Target, deoxyuridine 5'-triphosphate nucleotidohydrolase (dUTPase): MTEYTLKIKLLKEDAKLPQYAHDNDAGMDLFSTEDKIINPGKHALILTGISIELPENTEAQIRPRSGLALKNGVTVLNTPGTIDAGYRGEIGIILINHGEKNFQVEKGMKIAQMVIKPIVKVNIEEVKMLSESQRGKGGFGSTGK
Starting design, a 74-residue minibinder: DELEEKKRRFFEAYREAKRRFREYVRRTGRFTDEEIELFDRLMDLIARRALRNPGEFEIYELGVRSLLEGFMSK

Backbone model:
Amino acid sequence: MTEYTLKIKLLKEDAKLPQYAHDNDAGMDLFSTEDKIINPGKHALILTGISIELPENTEAQIRPRSGLALKNGVTVLNTPGTIDAGYRGEIGIILINHGEKNFQVEKGMKIAQMVIKPIVKVNIEEVKMLSESQRGKGGFGSTGK
Amino acid sequence: DELEEKKRRFFEAYREAKRRFREYVRRTGRFTDEEIELFDRLMDLIARRALRNPGEFEIYELGVRSLLEGFMSK
Repeated sequence: MTEYTLKIKLLKEDAKLPQYAHDNDAGMDLFSTEDKIINPGKHALILTGISIELPENTEAQIRPRSGLALKNGVTVLNTPGTIDAGYRGEIGIILINHGEKNFQVEKGMKIAQMVIKPIVKVNIEEVKMLSESQRGKGGFGSTGK
Repeated sequence: DELEEKKRRFFEAYREAKRRFREYVRRTGRFTDEEIELFDRLMDLIARRALRNPGEFEIYELGVRSLLEGFMSK
């Protein structure tokens, strides 16, 4: 497996480097640099204080944290928040509060996850027949959904 | 019209999120009854807010997808 390097610039004194929560996790935690209250049903932009430089042929995806979703009903509005490979601005997270209580975002709080994924590009080849698969009923190749 | 199309897309996403969550719960068994009830309650709140704020169907469409993703990442 090829190991990639993600270059990260801290833009603010209290910004924190993303961290993997567990050894086998695909996603790394992103942290707030702000204190902000998000009222029920409302959303807010929360700045992370970091910018990144993606490895070649990769993209970054912003995803919600399960802890915030399961405990507070707070999720990431701009998911999948694909970060363009050339984007060098500060990463911001749009949180939405689906719950019934005000949600307090505090500096240093884990607010989202970021996953780095390789981009696969393919040559396109038109064919008249596709190979058989083990998927069973429905026969050969699918016309989609 | 444009508003009706956005409403239709929201409710498609809403129904799909509920279907996928039920399937995920059945397949994995990883959720307590309380967590399942919480998901259902949050989905209901999102739908109510979307209906009360017709200019924001797109926001709540993203909201239901994000809620599902948050729960399924447990």

The target enzyme breaks down dUTP, which helps keep uracil out of DNA. The binder covers a site built from target strands (G41, H43, R63, T75, V76, I96, N97), a short helical stretch (S66, A69, L70) and the loops between them (P40, P64, R65, G73, L77, H98, G99, E100). Binder helices 2 and 3 make nearly all the contacts. All structures and binding effects here are computed, not measured, and remain plausible predictions. Each variant is compared with the incumbent, the best design so far; at first that is the starting design.

Variant 1: I59->R and S73->E

One would expect the I59->R, S73->E variant, compared with the incumbent, to bind the target much more weakly. The incumbent stays. In it, helix 3 residue I59 packs against the target's L77, while S73, near the helix end, only grazes P64 and S66. The variant's modelled pose is too uncertain to show new contacts. A likely factor is the charged arginine replacing a greasy side chain beside a leucine, though S73->E may contribute.

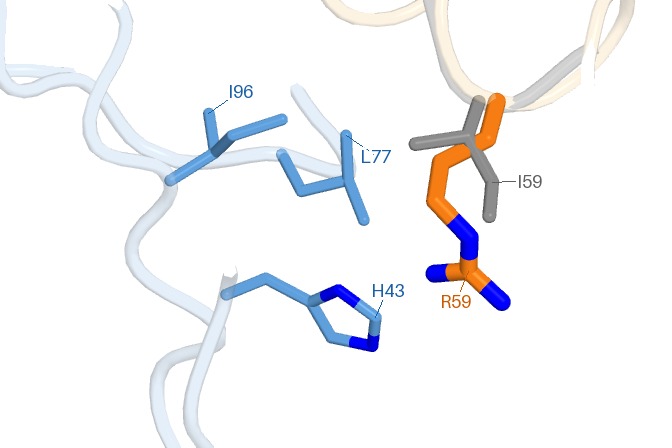
I59->R near the target's H43, L77 and I96, with the old side chain in gray, the new one in orange and target residues in blue. The close-ups each come from a single predicted structure, whose polar contacts are dashed; some don't hold up in repeat predictions, and the text doesn't count them.

Variant 2: L38->Q and R49->L

Predicted binding affinity following L38->Q and R49->L turns out far lower, and the incumbent is kept. On helix 2, L38 packs on the target's L70. R49 lies along P40 and G41, and its side chain hydrogen-bonds to the backbone of H98 and G99. No reliable pose emerges for the variant. Leucine cannot form R49's hydrogen bonds, which probably matters, but the pair leaves the shares unresolved.

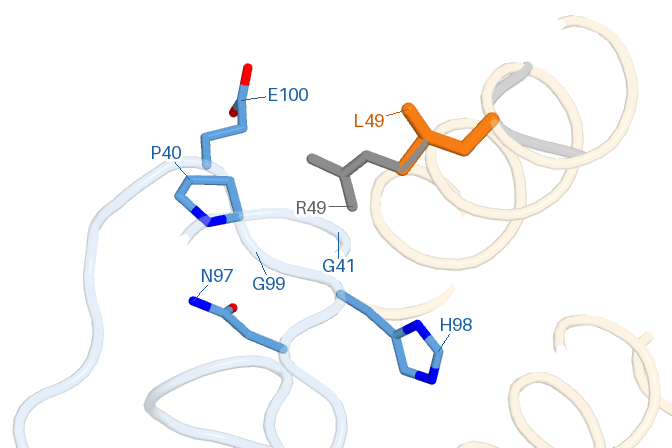
R49->L, laid onto the earlier design's pose, near the target's P40, G41, N97, H98, G99 and E100.

Variant 3: L45->K and S66->L

With L45->K and S66->L, predicted binding weakens greatly; neither substitution is carried forward. L45, on helix 2, packs on the target's E100. S66, on helix 3, hydrogen-bonds through its side chain to T75 and to the backbone of V76. The new contacts cannot be read with confidence. Lysine's charge could suit E100, so the lost serine hydrogen bonds are a plausible cause, though not an isolated one.

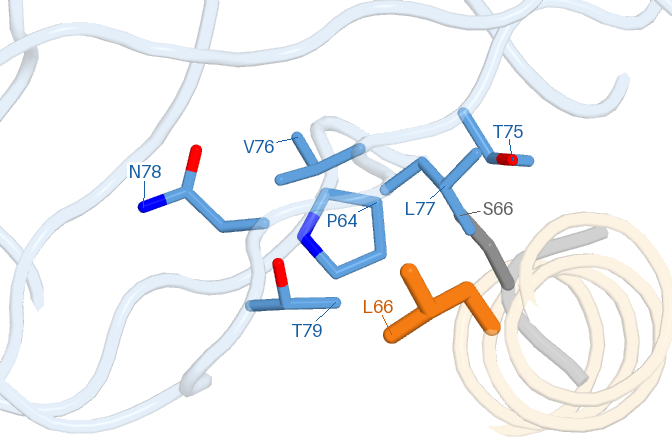
S66->L near the target's P64, T75, V76, L77, N78 and T79.

Variant 4: L45->E and L62->K

L45->E and L62->K together make predicted binding much weaker, so the incumbent is unchanged. L45 rests on the target's E100, and L62, on helix 3, makes only slight contact with L77. The variant has no dependable modelled placement. Glutamate at position 45 would put a negative charge near the negative E100, a likely penalty, but the effect of L62->K cannot be separated from it.

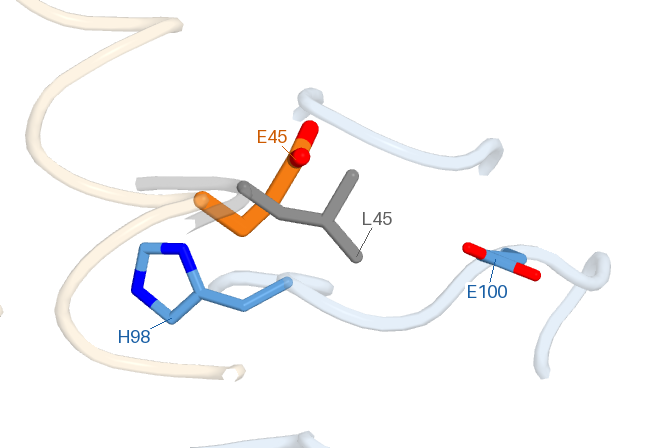
L45->E near the target's H98 and E100.

Variant 5: L45->R and E69->F

This is the binder carrying L45->R and E69->F, which is predicted to underperform the incumbent by a wide margin; it is set aside. R45 still packs on the target's E100 and adds a salt bridge to it. On helix 3, E69 originally packs on R63 and P64, forms a salt bridge with R63 and hydrogen-bonds to T79. F69 keeps the packing but loses both polar interactions. That loss probably outweighs the gain at E100.

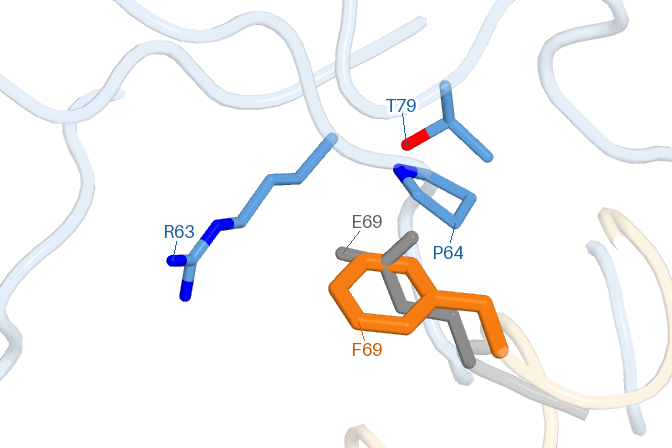
E69->F near the target's R63, P64 and T79.

Variant 6: L45->I and E69->N

Introducing L45->I and E69->N is expected to lower binding to the target severely, and the incumbent remains. I45 packs on E100 much as L45 does. N69 keeps only the packing on P64, without E69's salt bridge to R63 or its hydrogen bond to T79. Elsewhere, Y60 loses its side-chain hydrogen bond to the backbone of G41. Since asparagine is uncharged, the missing salt bridge is a reasonable partial explanation.

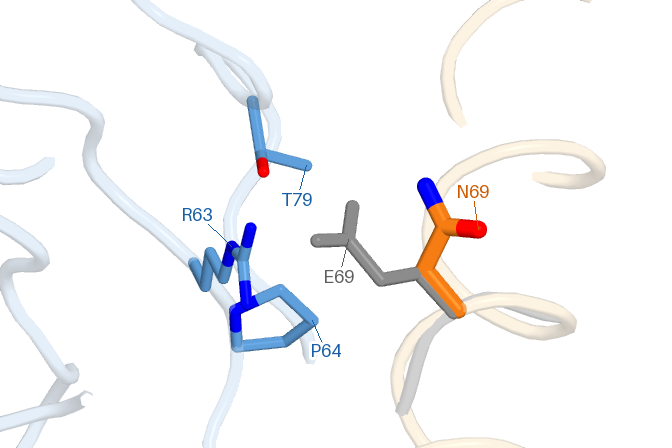
E69->N near the target's R63, P64 and T79.

Variant 7: I46->Y and S66->L

One would expect the I46->Y, S66->L variant, compared with the incumbent, to bind the target far more weakly. It is not adopted. I46, on helix 2, packs on the target's H98, and S66 makes its hydrogen bonds to T75 and the V76 backbone. The variant's pose is unreliable. Leucine again removes the serine's hydrogen-bonding ability, while the larger tyrosine may also fit poorly; the contacts do not decide between them.

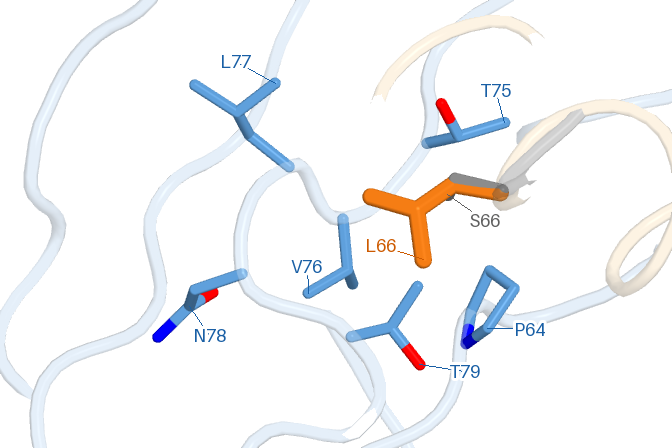
S66->L, laid onto the earlier design's pose, near the target's P64, T75, V76, L77, N78 and T79.

Variant 8: G70->K and S73->D

Predicted binding affinity following G70->K and S73->D turns out much lower, leaving the incumbent in place. Both residues sit late in helix 3 and touch the target only lightly: G70 near P64, S66 and A69, S73 near P64 and S66. No trustworthy pose shows where the new side chains go. Lysine is far bulkier than glycine, so crowding is possible, but the contacts do not establish it.

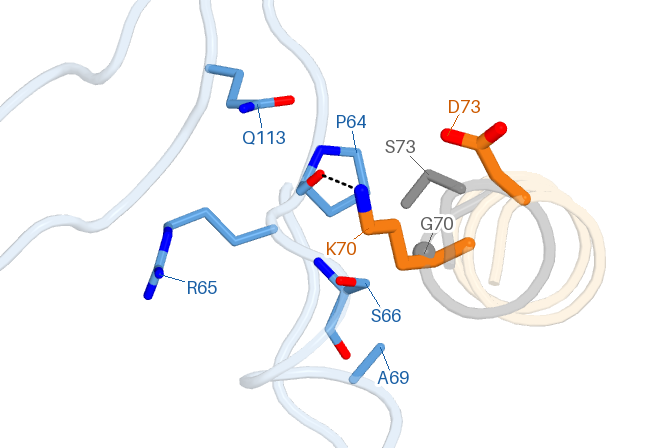
G70->K and S73->D near the target's P64, R65, S66, A69 and Q113.

Variant 9: F31->L and I46->T

With F31->L and I46->T, predicted binding holds about steady. With no clear gain, the incumbent is retained. F31, in a loop, brushes the target's L70, and L31 does the same. I46 packs on H98, whereas T46 hydrogen-bonds to it. In addition, E35 now packs on L70 and Y60 on I96. A polar contact with H98 appears to be a workable exchange for a greasy one here.

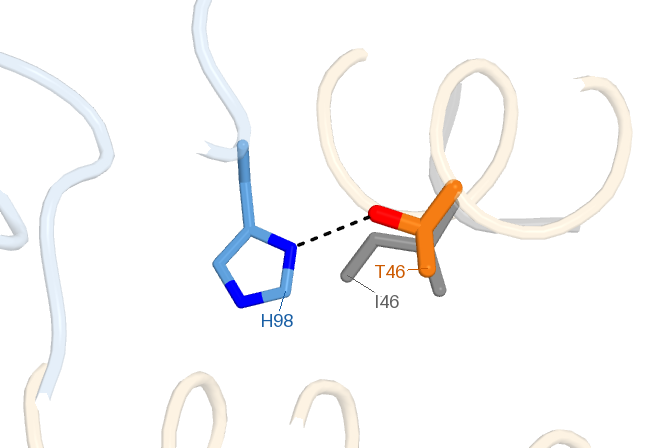
I46->T near the target's H98.

Variant 10: E2->S and R49->F

E2->S and R49->F make predicted binding much weaker, and the incumbent stands. E2, in the leading loop, has no steady contact with the target. R49 packs on P40 and G41 and hydrogen-bonds to the backbone of H98 and G99. The variant lacks a confident placement. Phenylalanine offers bulk but cannot replace arginine's hydrogen bonds, making R49->F the likelier source of the loss.

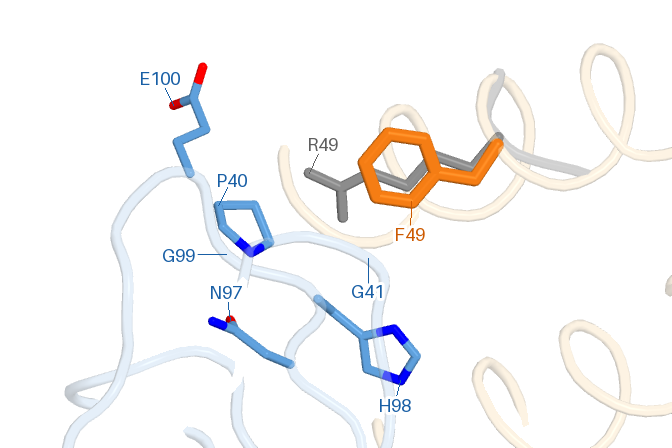
R49->F, laid onto the earlier design's pose, near the target's P40, G41, N97, H98, G99 and E100.

Variant 11: L42->I and F71->M

This is the binder carrying L42->I and F71->M, which is predicted to fall well short of the incumbent; it goes no further. L42, on helix 2, packs on the target's G73 and H98, but I42 reaches only H98. On helix 3, M71 keeps F71's packing on A69 and L70. New contacts also appear, from L38 to K71 and from S66 to T75. The lost G73 contact seems too small to explain so large a drop.

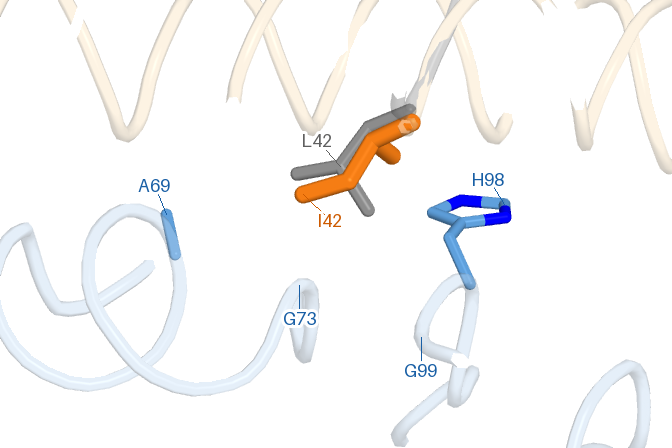
L42->I near the target's A69, G73, H98 and G99.

Variant 12: R49->L and E69->D

Introducing R49->L and E69->D is expected to lower binding to the target sharply, so the incumbent is kept. R49 supplies hydrogen bonds to the H98 and G99 backbone, and E69 supplies the salt bridge to R63 and the hydrogen bond to T79. The variant's contacts cannot be modelled confidently. Aspartate keeps the negative charge but is shorter; leucine loses arginine's polar function altogether. Either change, or both, could be responsible.

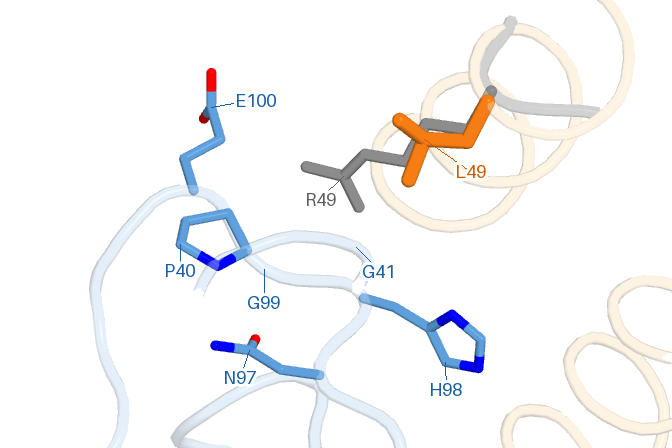
R49->L, laid onto the earlier design's pose, near the target's P40, G41, N97, H98, G99 and E100.

Variant 13: E2->S and L38->V

One would expect the E2->S, L38->V variant, compared with the incumbent, to bind the target more tightly. It becomes the new incumbent. Position 2 has no steady target contact before or after. V38 merely brushes the target's L70, where L38 packed on it, but E35, also on helix 2, now packs there. The smaller valine may make room for E35, although the pair does not isolate its effect.

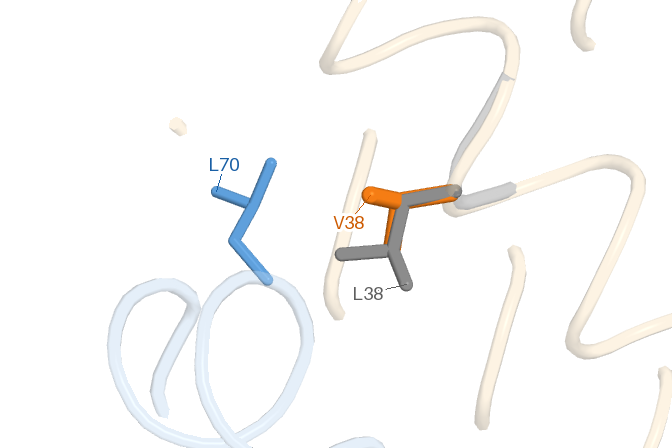
L38->V near the target's L70.

Variant 14: E35->A and Y60->F

Predicted binding affinity following E35->A and Y60->F turns out far lower, and the incumbent holds its place. E35 packs on the target's L70, while Y60, on helix 3, hydrogen-bonds through its side chain to the backbone of G41. The variant gives no clear pose. Phenylalanine keeps the aromatic ring but lacks the hydroxyl needed for that bond, and alanine shortens the contact at L70. Both losses are plausible contributors.

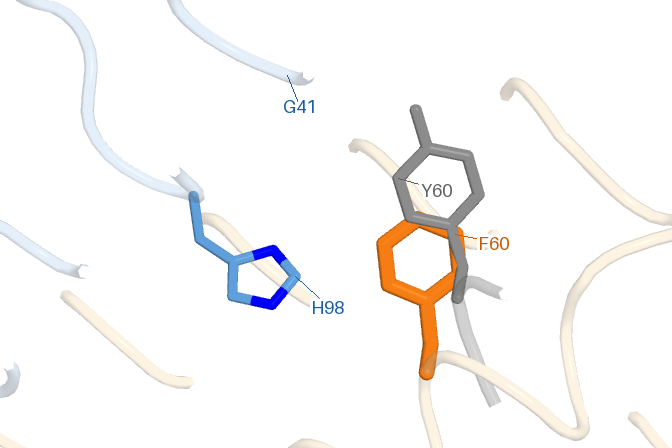
Y60->F near the target's G41 and H98.

Variant 15: L45->N and G70->A

With L45->N and G70->A, predicted binding improves, and both substitutions are carried forward in a new incumbent. L45 packed on the target's E100; N45 instead hydrogen-bonds through its side chain to the H98 backbone. A70 packs on P64, which G70 barely reached. R49 also gains a hydrogen bond to the N97 backbone, while L67 loses its packing on H98. The added polar contacts and small methyl group may both help.

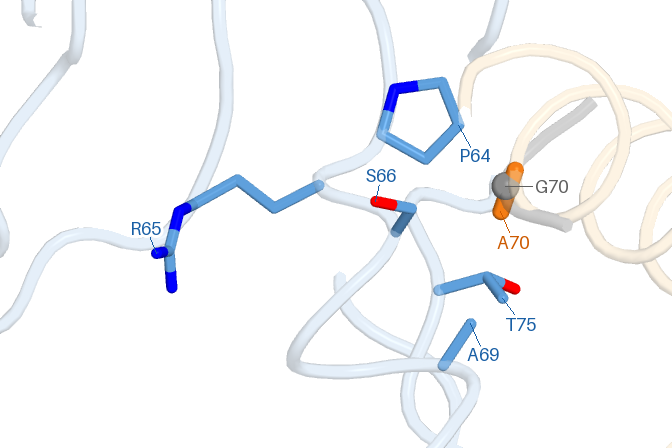
G70->A near the target's P64, R65, S66, A69 and T75.

Variant 16: S66->N and A70->L

S66->N and A70->L make predicted binding much weaker, and the incumbent stays. S66 hydrogen-bonds to T75; N66 instead bonds to the L77 backbone and packs on T79. L70 packs on P64, S66 and A69, more than A70 does, and R41 gains packing on E100. However, E35 loses L70 of the target, R49 loses its bond to N97, and E69 loses its salt bridge to R63. The larger side chains may disturb these neighbours.

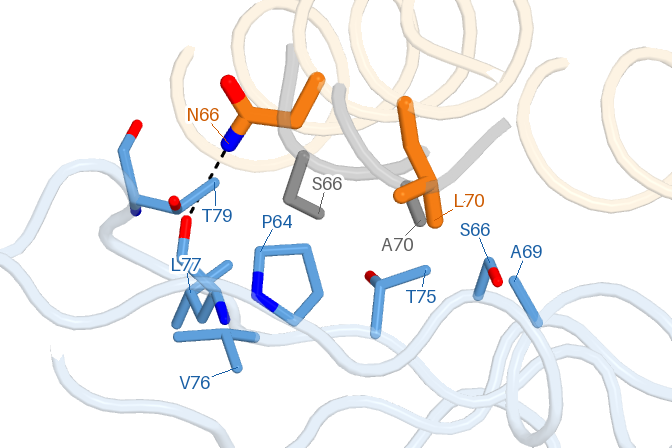
A70->L and S66->N near the target's P64, S66, A69, T75, V76, L77 and T79.

Variant 17: G63->N and S66->V

This is the binder carrying G63->N and S66->V, which is predicted to underperform the incumbent by a large margin; it is not carried forward. G63's backbone hydrogen-bonds to the target's H98, but N63 only packs there. V66 packs on L77 and loses S66's hydrogen bond to T75. N45, L67 and A70 gain packing, yet R49's bond to N97, Y60's to G41 and E69's salt bridge to R63 disappear. Added packing evidently does not offset the lost polar contacts in the prediction.

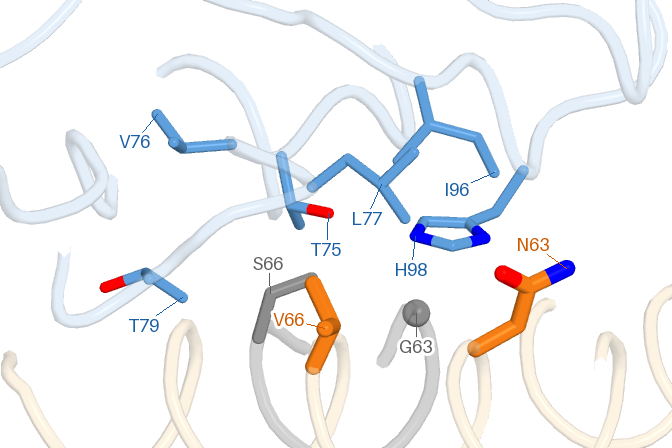
S66->V and G63->N near the target's T75, V76, L77, T79, I96 and H98.

The best design

The best design is the incumbent set by variant 15, carrying E2->S, L38->V, L45->N and G70->A. It is predicted to bind far more strongly than the starting design, with a confidently modelled interface.

Final design: DSLEEKKRRFFEAYREAKRRFREYVRRTGRFTDEEIEVFDRLMDNIARRALRNPGEFEIYELGVRSLLEAFMSK

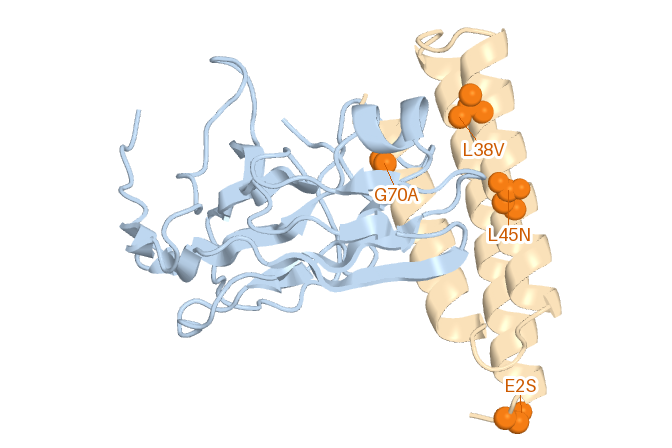
The whole final complex, with the target in pale blue, the binder in pale orange and the side chains that differ from the start as orange spheres.

What this target wants from a binder

The predictions favor a polar framework set among modest greasy contacts. Position 49 calls for arginine, which packs on P40 and G41 and reaches the backbone of N97, H98 and G99; leucine and phenylalanine both appear in much weaker variants. Position 69 favors glutamate, opposite R63. Position 66 favors serine, small and able to bond to T75: leucine, valine and even asparagine accompany large losses. Y60's hydroxyl and G63's backbone contact also look worth keeping.

Near L70, valine at 38 with glutamate at 35 is favored. Position 45 seems to suit asparagine, and position 70 a small alanine rather than lysine or leucine. Position 46 tolerates isoleucine or threonine against H98. I59, L42 and F71 are best left as greasy contacts, and acidic residues at 73 are a risk. These lessons keep their doubt, because every variant paired two substitutions and none was tested alone.